# Reading a Minibinder's Interface with KhtT

A tryptophan, with its broad double ring, is the most distinctive residue at this site on KhtT, a K(+)/H(+) antiporter subunit from Sphingobacteriaceae. It sits on a strand near several aliphatic side chains. All structures and binding outcomes described here are computed predictions, not measurements.

The target, possibly one domain of the protein: MSIVRESDLIGIGKKYQIETDAGDSMVVVIHDDGRRELYRYDVEENESRCVMTLTDEESRQVAGIIGGLSYKPKALETIEVALDDLIIEWYKVVGTDVSCNKTIGELAVRKNTGASIIAGIRDTDTVINPGPDYEISPGTTLVIAGKRSNIKALKEILH

The starting design, a helical minibinder of 63 residues: NDIEEEIKILEQIVERLEKRVEENSPLIERALEILIKFALDTGHKEFLEKSIKVYSKFKKANQ

Folding the sequences together gives this model.
């Protein structure tokens, strides 16, 4: 849980101190002339060190990039959307999974679990509604959907 | 079990996603996009129309 403290720097601007969940401490000084100075707090030296200075325009660009206006991290695509008793989830196949190098047909997914595999996503392509000959490989993300019990059963045969 | 049973479950998923369109969730957007593509592939017109309608609501709510 992050903590943000704001204070006025009379004659200069405003100071924000931000403590992140990772335990980092950052200080941002927004000057009255529009400059932003970013500092990282050094716990061992008990002082802040200026990391960079940004113009007003540069700070708006950085805020957009950090805030995900241009790119959202790929890891956000690997979590579930839980809808009460129904789930749609992005399941990433890893090399240790027993499903590696098997086909959807060999696993008999629908018959054994009642769940659906609605897409297979790889770096090079996306296959919608993959058929029984679709081979599951390490690095494949399977988009799976169904009731919670069906998804649990599917994950058990995939892993 | 057949494609019609699968589509019934997916339609329920779309209906529940509709209740959450105002969250502006990138996961909900991606789910709707994939469900639309799935509906196109299967040729199920009613599922496709429902999925597109909910996707449109998502876009309007988060313009």
């Amino acid at each position: 849980m992050s903590i943000v403290r704001e204070s006025d720097l009379i004659g200069i601007g405003k100071k924000y101190q931000i403590e992140t969940d990772a335990g980092d401490s950052m200080v941002v000084v927004i000057h009255d002339d529009g400059r932003r100075e970013l500092y990282r707090y050094d716990v061992e030296e008990n002082e802040s060190r200026c990391v960079m200075t940004l113009t007003d325009e540069e700070s708006r660009q950085v805020a957009g990039i950090i805030g995900g206006l241009s790119y959202k991290p790929k890891a956000l695509e690997t979590i579930e959307v839980a809808l009460d008793d129904l789930i749609i989830e992005w399941y990433k196949v890893v090399g240790t999974d027993v499903s590696c190098n098997k086909t959807i047909g060999e696993l008999a997914v629908r018959k054994n679990t009642g769940a659906s595999i609605i897409a297979g996503i790889r770096d090079t392509d996306t296959v919608i509604n993959p058929g029984p000959d679709y081979e599951i490989s390490p690095g494949t993300t399977l988009v799976i959907a169904g009731k919670r019990s069906n998804i649990k059963a599917l994950k058990e045969i995939l892993h | 079990n057949d494609i019609e049973e699968e589509i019934k479950i997916l339609e329920q998923i779309v209906e529940r996603l509709e209740k959450r369109v105002e969250e502006n969730s990138p996961l909900i957007e991606r789910a709707l996009e994939i469900l639309i593509k799935f509906a196109l592939d299967t040729g199920h017109k009613e599922f496709l129309e429902k999925s597109i309608k909910v996707y449109s609501k998502f876009k309007k709510a988060n313009q």

The binder's first helix runs past target Arg110, Ser116 and Ile118 to the stretch from Ala82 to Leu86. Its second helix lies across target Val81, Trp90, Ile118 and Asn129. Mutations are always in the binder, and each mutant is built on, and compared with, the best design so far.

## Mutant 1

Q: How does p.Leu10Asp/p.Leu27Tyr/p.Arg30Tyr fare?

A: It is predicted to be harmful and is dropped. Binder Leu10 originally rests on target Ile118, Leu27 on Ile79, Val81 and Trp90, and Arg30 only grazes Trp90. The mutant cannot be placed reliably, so its contacts are unknown. Putting a charge against Ile118 is probably costly, and the tyrosines may crowd the surface, but the causes cannot be separated.

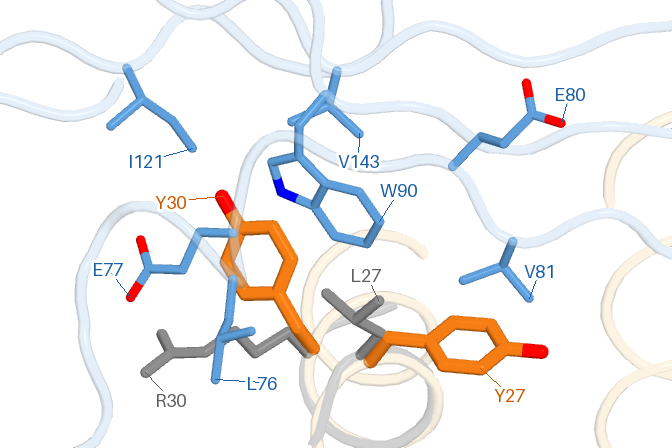
The p.Leu27Tyr/p.Arg30Tyr changes are overlaid on the earlier pose near target Val81 and Trp90, with old side chains gray, new ones orange and target residues blue. The close-ups each come from a single predicted structure, whose polar contacts are dashed; the text follows the consensus of the predictions, so the two can differ.

## Mutant 2

Q: What comes of p.Gln12Phe/p.Arg30Gln?

A: The calculation disfavors the pair, and it is set aside. Binder Gln12 and Arg30 start with only glancing contacts, to target Leu86 and Trp90 respectively. Such light contacts do not explain why the mutant has no dependable binding geometry, and neither mutation can be blamed alone.

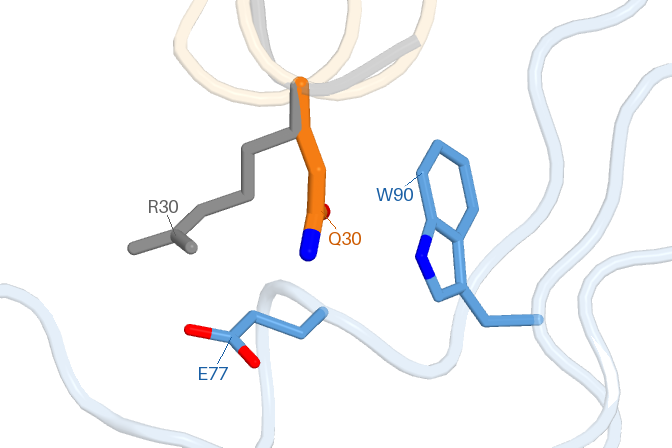
The p.Arg30Gln change is overlaid on the earlier pose beside target Glu77 and Trp90.

## Mutant 3

Q: How does the first helix respond to p.Gln12Gly/p.Ile13Leu/p.Arg20Asp?

A: These mutations are predicted to be harmful together and are not kept. Binder Ile13 normally lies against target Leu83 and Leu86, while Arg20 touches Leu83 and hydrogen-bonds to the backbone of Ala82. No clear arrangement emerges for the mutant. Aspartate cannot donate a hydrogen bond as arginine does, and glycine tends to loosen helices, so either may contribute.

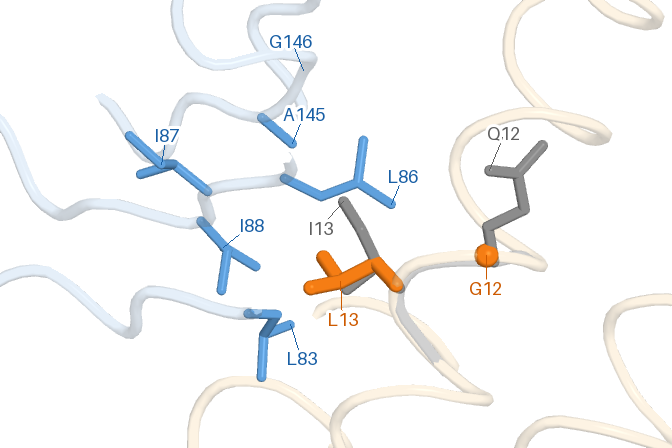
The p.Gln12Gly/p.Ile13Leu changes are superimposed on the earlier pose near target Leu83, Leu86 and Ile88.

## Mutant 4

Q: What is the effect of p.Arg16Ile?

A: It is disfavored by the calculation, so arginine stays. Binder Arg16 forms a salt bridge with target Asp85, hydrogen-bonds to the Leu83 backbone and leans on Leu83 and Leu86. With isoleucine, the binder's placement becomes uncertain. Since this is the only change, the arginine's reach and charged tip appear to supply something that a short hydrophobic side chain cannot.

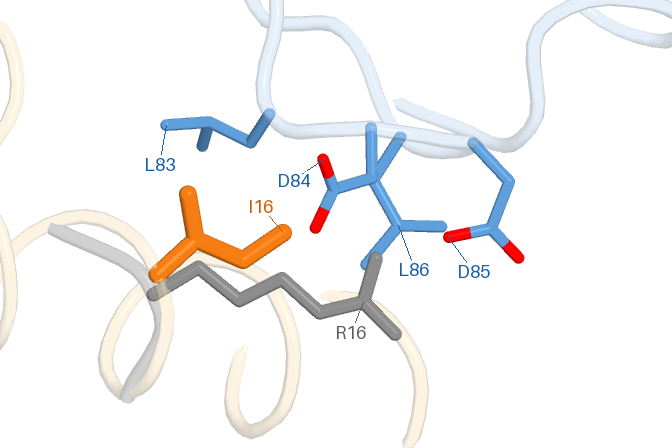
The p.Arg16Ile change is overlaid on the earlier pose beside target Leu83, Asp84, Asp85 and Leu86.

## Mutant 5

Q: What does p.Asn1Tyr do at the binder's N-terminus?

A: It is predicted to be harmless, but brings no gain and is not adopted. Binder Asn1 just brushes target Arg110, whereas tyrosine settles against it, as aromatic rings often do with arginine. Elsewhere, binder Leu27 loses contact with target Val81. The changes may offset each other, or a terminal contact may simply be worth little.

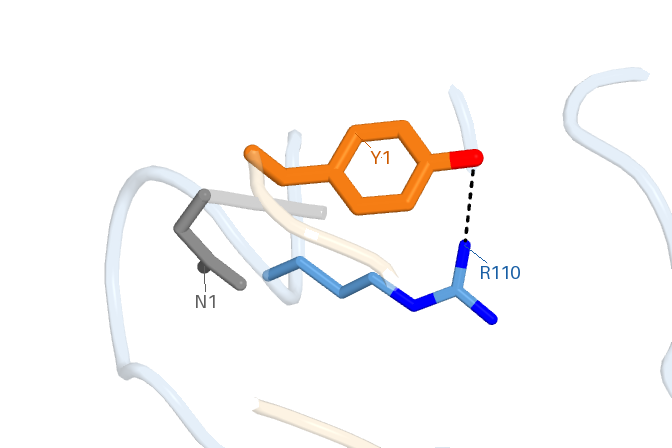
The p.Asn1Tyr change is shown with target Arg110.

## Mutant 6

Q: How does p.Arg16Ser/p.Leu27Tyr compare?

A: The calculation disfavors it, and the starting design stands. No trustworthy pose is found. Serine is probably too short to replace the links from binder Arg16 to target Leu83 and Asp85. Tyrosine may also fit poorly where Leu27 meets target Ile79, Val81 and Trp90, but losing the arginine could suffice to explain the result.

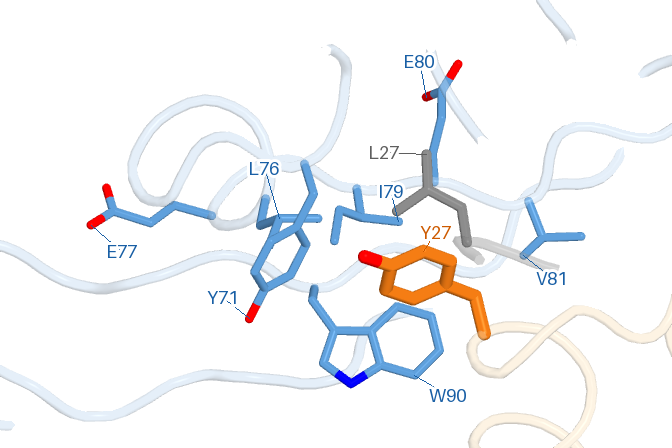
The p.Leu27Tyr change is shown near target Ile79, Val81 and Trp90.

## Mutant 7

Q: What follows from p.Ile13Met?

A: It is predicted to be very helpful, and this mutant becomes the best design so far. Binder Met13 keeps isoleucine's contacts with target Leu83 and Leu86 and extends to Ile88, Ala145 and Gly146. Binder Ala31 eases away from target Ile88, yet the balance is strongly positive. A long, flexible, unbranched side chain seems to fill a hydrophobic recess that isoleucine cannot reach.

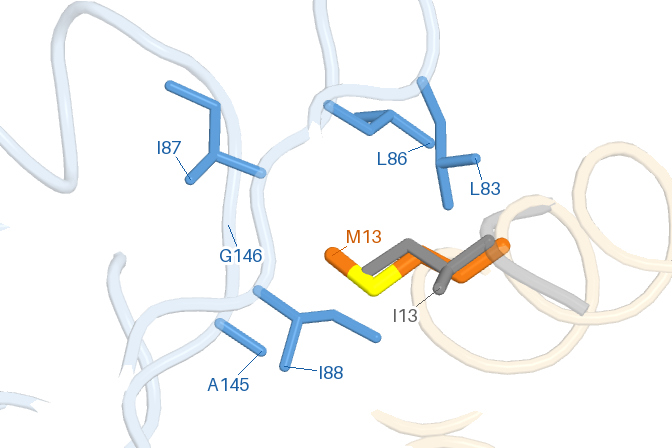
The p.Ile13Met change is shown among target Leu83, Leu86, Ile88, Ala145 and Gly146.

## Mutant 8

Q: How does p.Leu17Val/p.Ala31Val/p.Phe38Met fare?

A: It is strongly disfavored by the calculation and discarded. Before the change, binder Leu17 touches target Leu83, Ala31 skims Ile88 and Trp90, and Phe38 covers Ile118, Ile128 and Asn129. Afterward, the binder has no well-defined placement. All the replacements are hydrophobic, which suggests that shape matters too, although the responsible position is unknown.

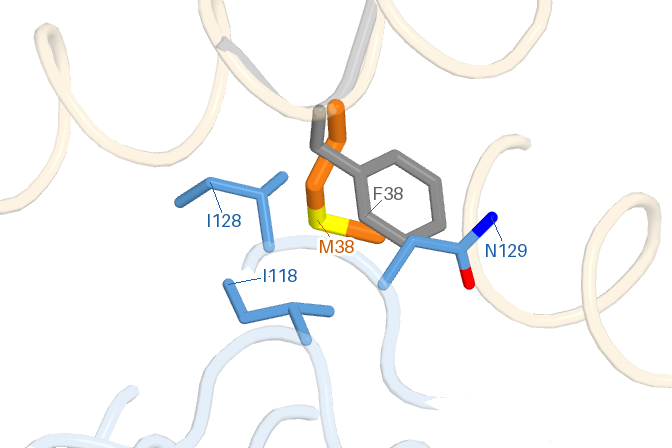
The p.Phe38Met change is overlaid on the earlier pose near target Ile118, Ile128 and Asn129.

## Mutant 9

Q: What does the charge reversal p.Asp41Lys do?

A: Here it is predicted to be very harmful, and aspartate is retained. Binder Asp41, in the second helix, sits against target Asn129 and hydrogen-bonds to it. The lysine mutant gives no reliable pose. Loss of that bond may contribute in this particular design, but there are no new contacts to test the idea against.

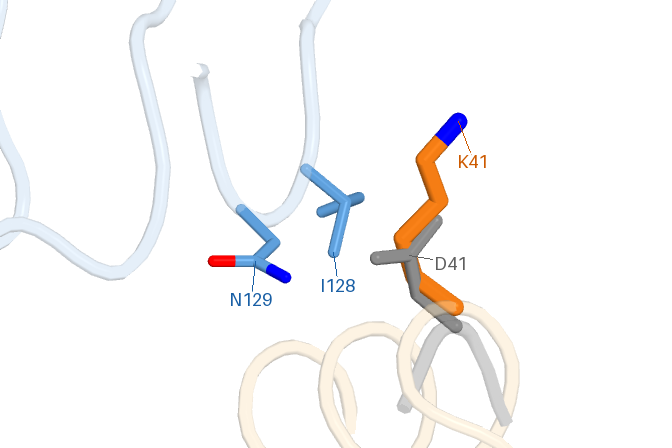
The p.Asp41Lys change is superimposed on the earlier pose beside target Ile128 and Asn129.

## Mutant 10

Q: What is the outcome of p.Glu6Asp/p.Met13Ser/p.Ala31Met?

A: The calculation disfavors it heavily, so none of it carries forward. Binder Glu6 forms a salt bridge with target Arg110 and a hydrogen bond with Ser116, which the shorter aspartate may struggle to reach. Serine would likely vacate the recess Met13 fills, and Met31 could crowd target Ile88 and Trp90. With the mutant's placement unresolved, these remain possibilities.

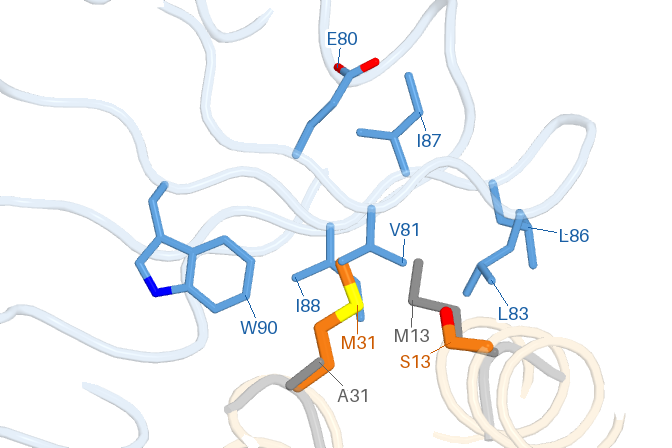
The p.Met13Ser/p.Ala31Met changes are overlaid on the earlier pose near target Leu83, Leu86, Ile88 and Trp90.

## Mutant 11

Q: What happens with p.Leu17Met/p.Leu35His?

A: This pair is predicted to be very harmful and is rejected. Binder Leu17 rests on target Leu83, and Leu35 lies at the edge of Ile88 and Ile118. No convincing complex emerges once both are replaced. Polar histidine may suit those isoleucines poorly or disturb the binder's own packing, and methionine may not reproduce leucine's fit.

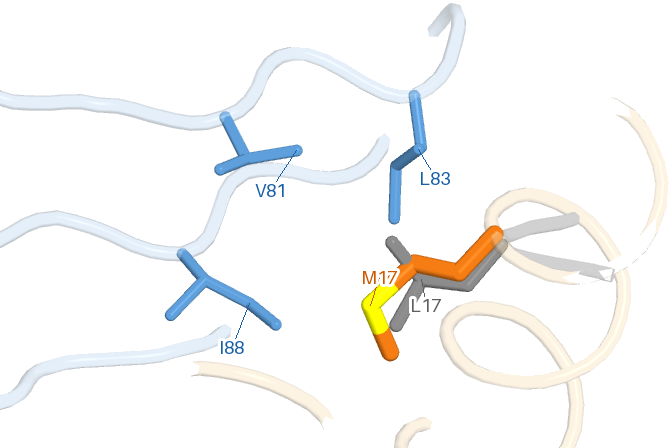
The p.Leu17Met change is overlaid on the earlier pose near target Val81, Leu83 and Ile88.

## Mutant 12

Q: How does p.Gln12Glu/p.Glu29His/p.Arg30Leu compare?

A: It is favored by the calculation, and these mutations join Met13 in the best design so far. Binder Glu12 lies more fully against target Leu86 than glutamine does. Leu30 takes over the contact that Arg30 makes with target Trp90 in the parent design, while position 29 has no lasting target contact in either form. These modest differences do not reveal which mutation provides the gain.

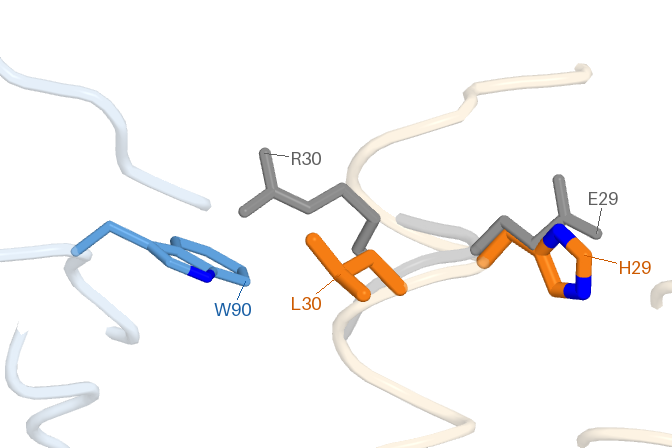
The p.Glu29His/p.Arg30Leu changes are shown with target Trp90.

## Mutant 13

Q: What comes of p.Glu12Asp/p.Arg16Tyr/p.Ile34Val?

A: It is predicted to be very harmful and is abandoned. The mutant has no dependable pose. Tyrosine cannot make the salt bridge from binder Arg16 to target Asp85, in line with the earlier losses at this position. The other mutations shorten side chains that reach the target, Glu12 to Leu86 and Ile34 to Trp90, Ile118 and Val143, and may add to the cost.

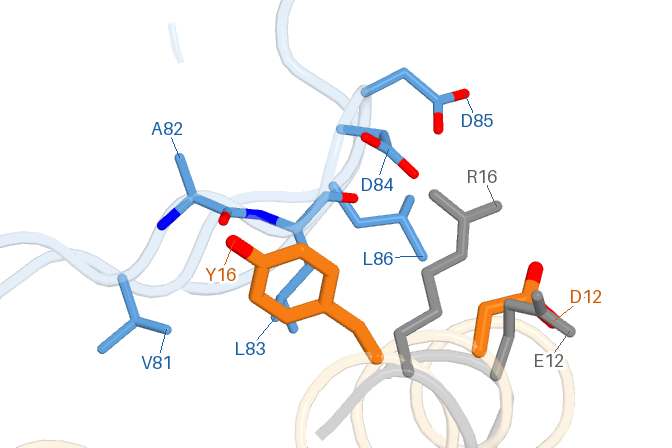
The p.Glu12Asp/p.Arg16Tyr changes are superimposed on the earlier pose near target Leu83, Asp85 and Leu86.

## Mutant 14

Q: How does the second helix respond to p.Leu30Gln/p.Asp41Lys?

A: The pair is predicted to be helpful, and both enter the best design so far. Binder Gln30 stays against target Trp90 and adds a hydrogen bond to it. Lys41 trades aspartate's bond with target Asn129 for bonds to the backbones of Ile128 and Asn129. Along the helix, binder Ile28 now meets target Val81, Ala31 meets Trp90, and Ile34 leaves Trp90 and gains Ala119.

Lys41 alone is strongly disfavored in mutant 9, and Gln30 appears in the disfavored mutant 2. Their value therefore seems to depend on context, perhaps a small reseating of the helix, and neither earns the credit alone.

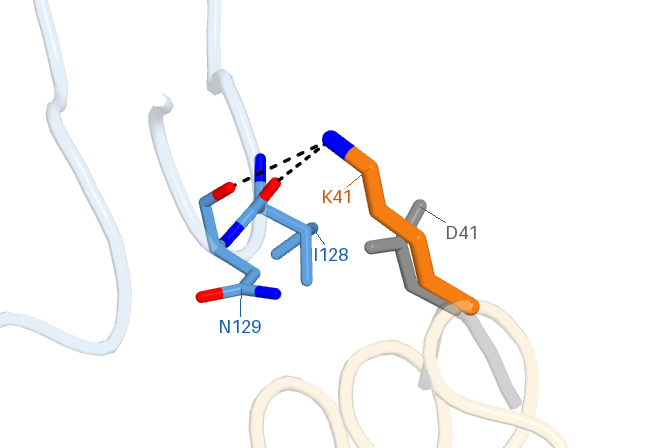
The p.Asp41Lys change is shown with target Ile128 and Asn129.

## Mutant 15

Q: What is the effect of p.Glu11Ile?

A: The calculation is indifferent to it, and glutamate stays. Neither side chain keeps up a contact with the target from this position in the first helix. Extra hydrophobic surface presumably offers little when it has no partner.

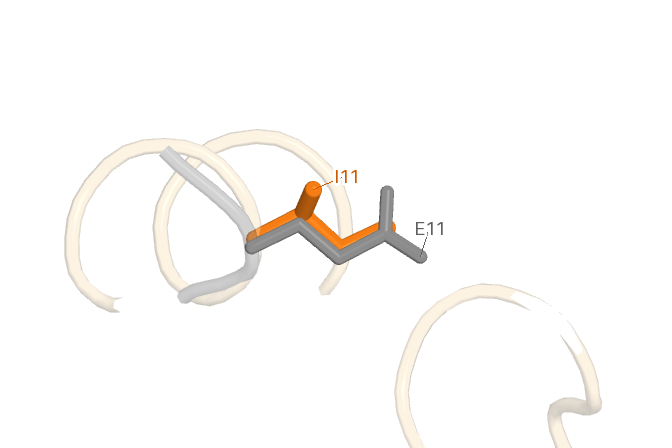
The p.Glu11Ile change is shown, with no target residue near enough to draw.

## Mutant 16

Q: What does p.Lys53Arg do in the third helix?

A: It is predicted to be harmless and is not taken up. Neither lysine nor arginine at binder position 53 engages the target consistently. The swap also preserves the positive charge, so little change is to be expected.

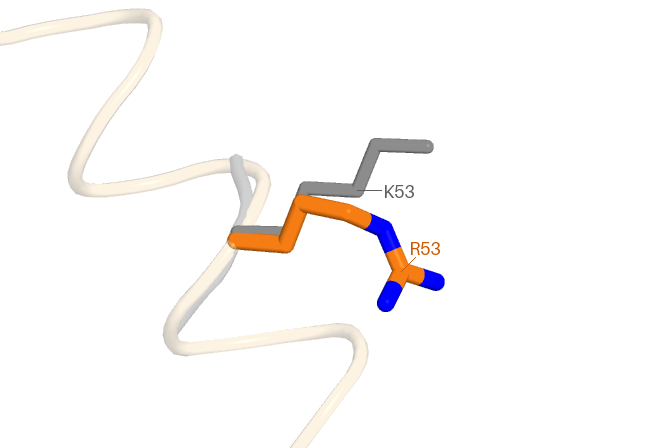
The p.Lys53Arg change is shown without any target residue close by.

## Mutant 17

Q: How does p.Asp2Glu/p.Ile3Arg fare?

A: It is neither favored nor disfavored by the calculation, so the design stays as it is. Binder Glu2 grazes target Arg110 and Lys111, where aspartate has no stable contact. Arg3 brushes target Asn129, whereas isoleucine brushes Arg110. Binder Lys41 loses its bond to the target's Asn129 backbone. These changes at the rim seem to amount to little overall.

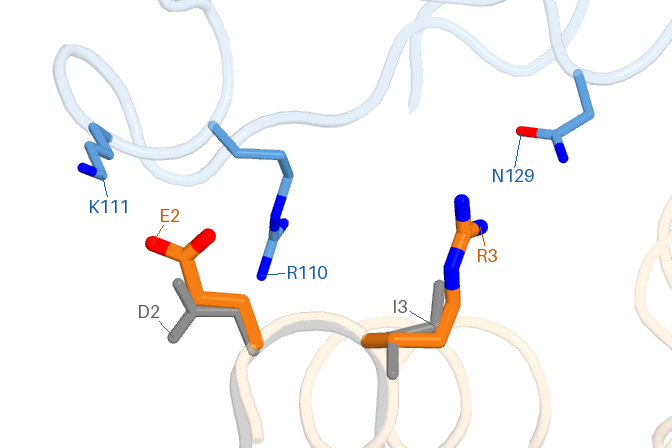
The p.Asp2Glu/p.Ile3Arg changes are shown near target Arg110, Lys111 and Asn129.

## What the target wants from a binder

The best design overall is mutant 14, which differs from the start by p.Gln12Glu/p.Ile13Met/p.Glu29His/p.Arg30Gln/p.Asp41Lys. The calculation strongly favors it over the starting design and models its interface with confidence.

Its sequence: NDIEEEIKILEEMVERLEKRVEENSPLIHQALEILIKFALKTGHKEFLEKSIKVYSKFKKANQ

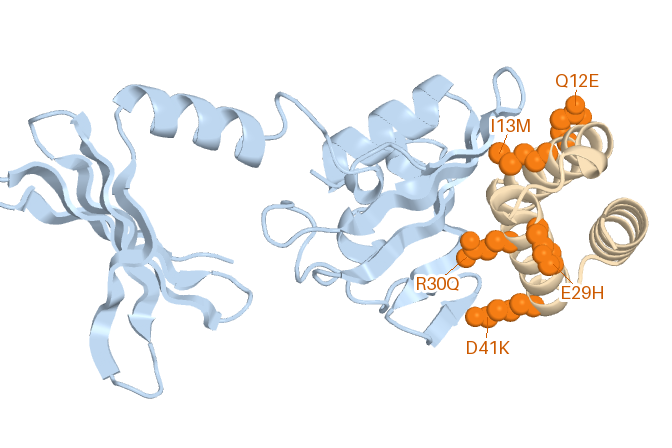
The final complex shows the target in pale blue and the binder in pale orange, with side chains that differ from the start as orange spheres.

The predictions favor a close-fitting hydrophobic center. The clearest evidence is for methionine at binder position 13, long enough to reach target Ile88, Ala145 and Gly146. Around it, the favored design keeps binder Leu10 on target Ile118, Leu17 on Leu83, and Leu27 on Ile79, Val81 and Trp90. Binder Ala31 sits against target Trp90, while Ile34 and Phe38 cover Ile118 and Ile128. These supporting residues are changed only in combinations, so their individual importance is less certain.

At the edges, the predictions favor long polar side chains. Binder Arg16 is the best supported, pairing with target Asp85 and the Leu83 backbone. Binder Glu6 reaches target Arg110 and Ser116, and Arg20 reaches the Ala82 backbone. Gln30 at target Trp90 and Lys41 at the backbones of Ile128 and Asn129 are favored together, in a design that already carries Glu12, Met13 and His29.

The calculation argues against replacing binder Arg16, against assuming that Lys41 helps on its own, and, more tentatively, against shrinking central side chains or making them polar. The changes tried at the N-terminus and at binder positions 11 and 53 leave predicted binding about the same.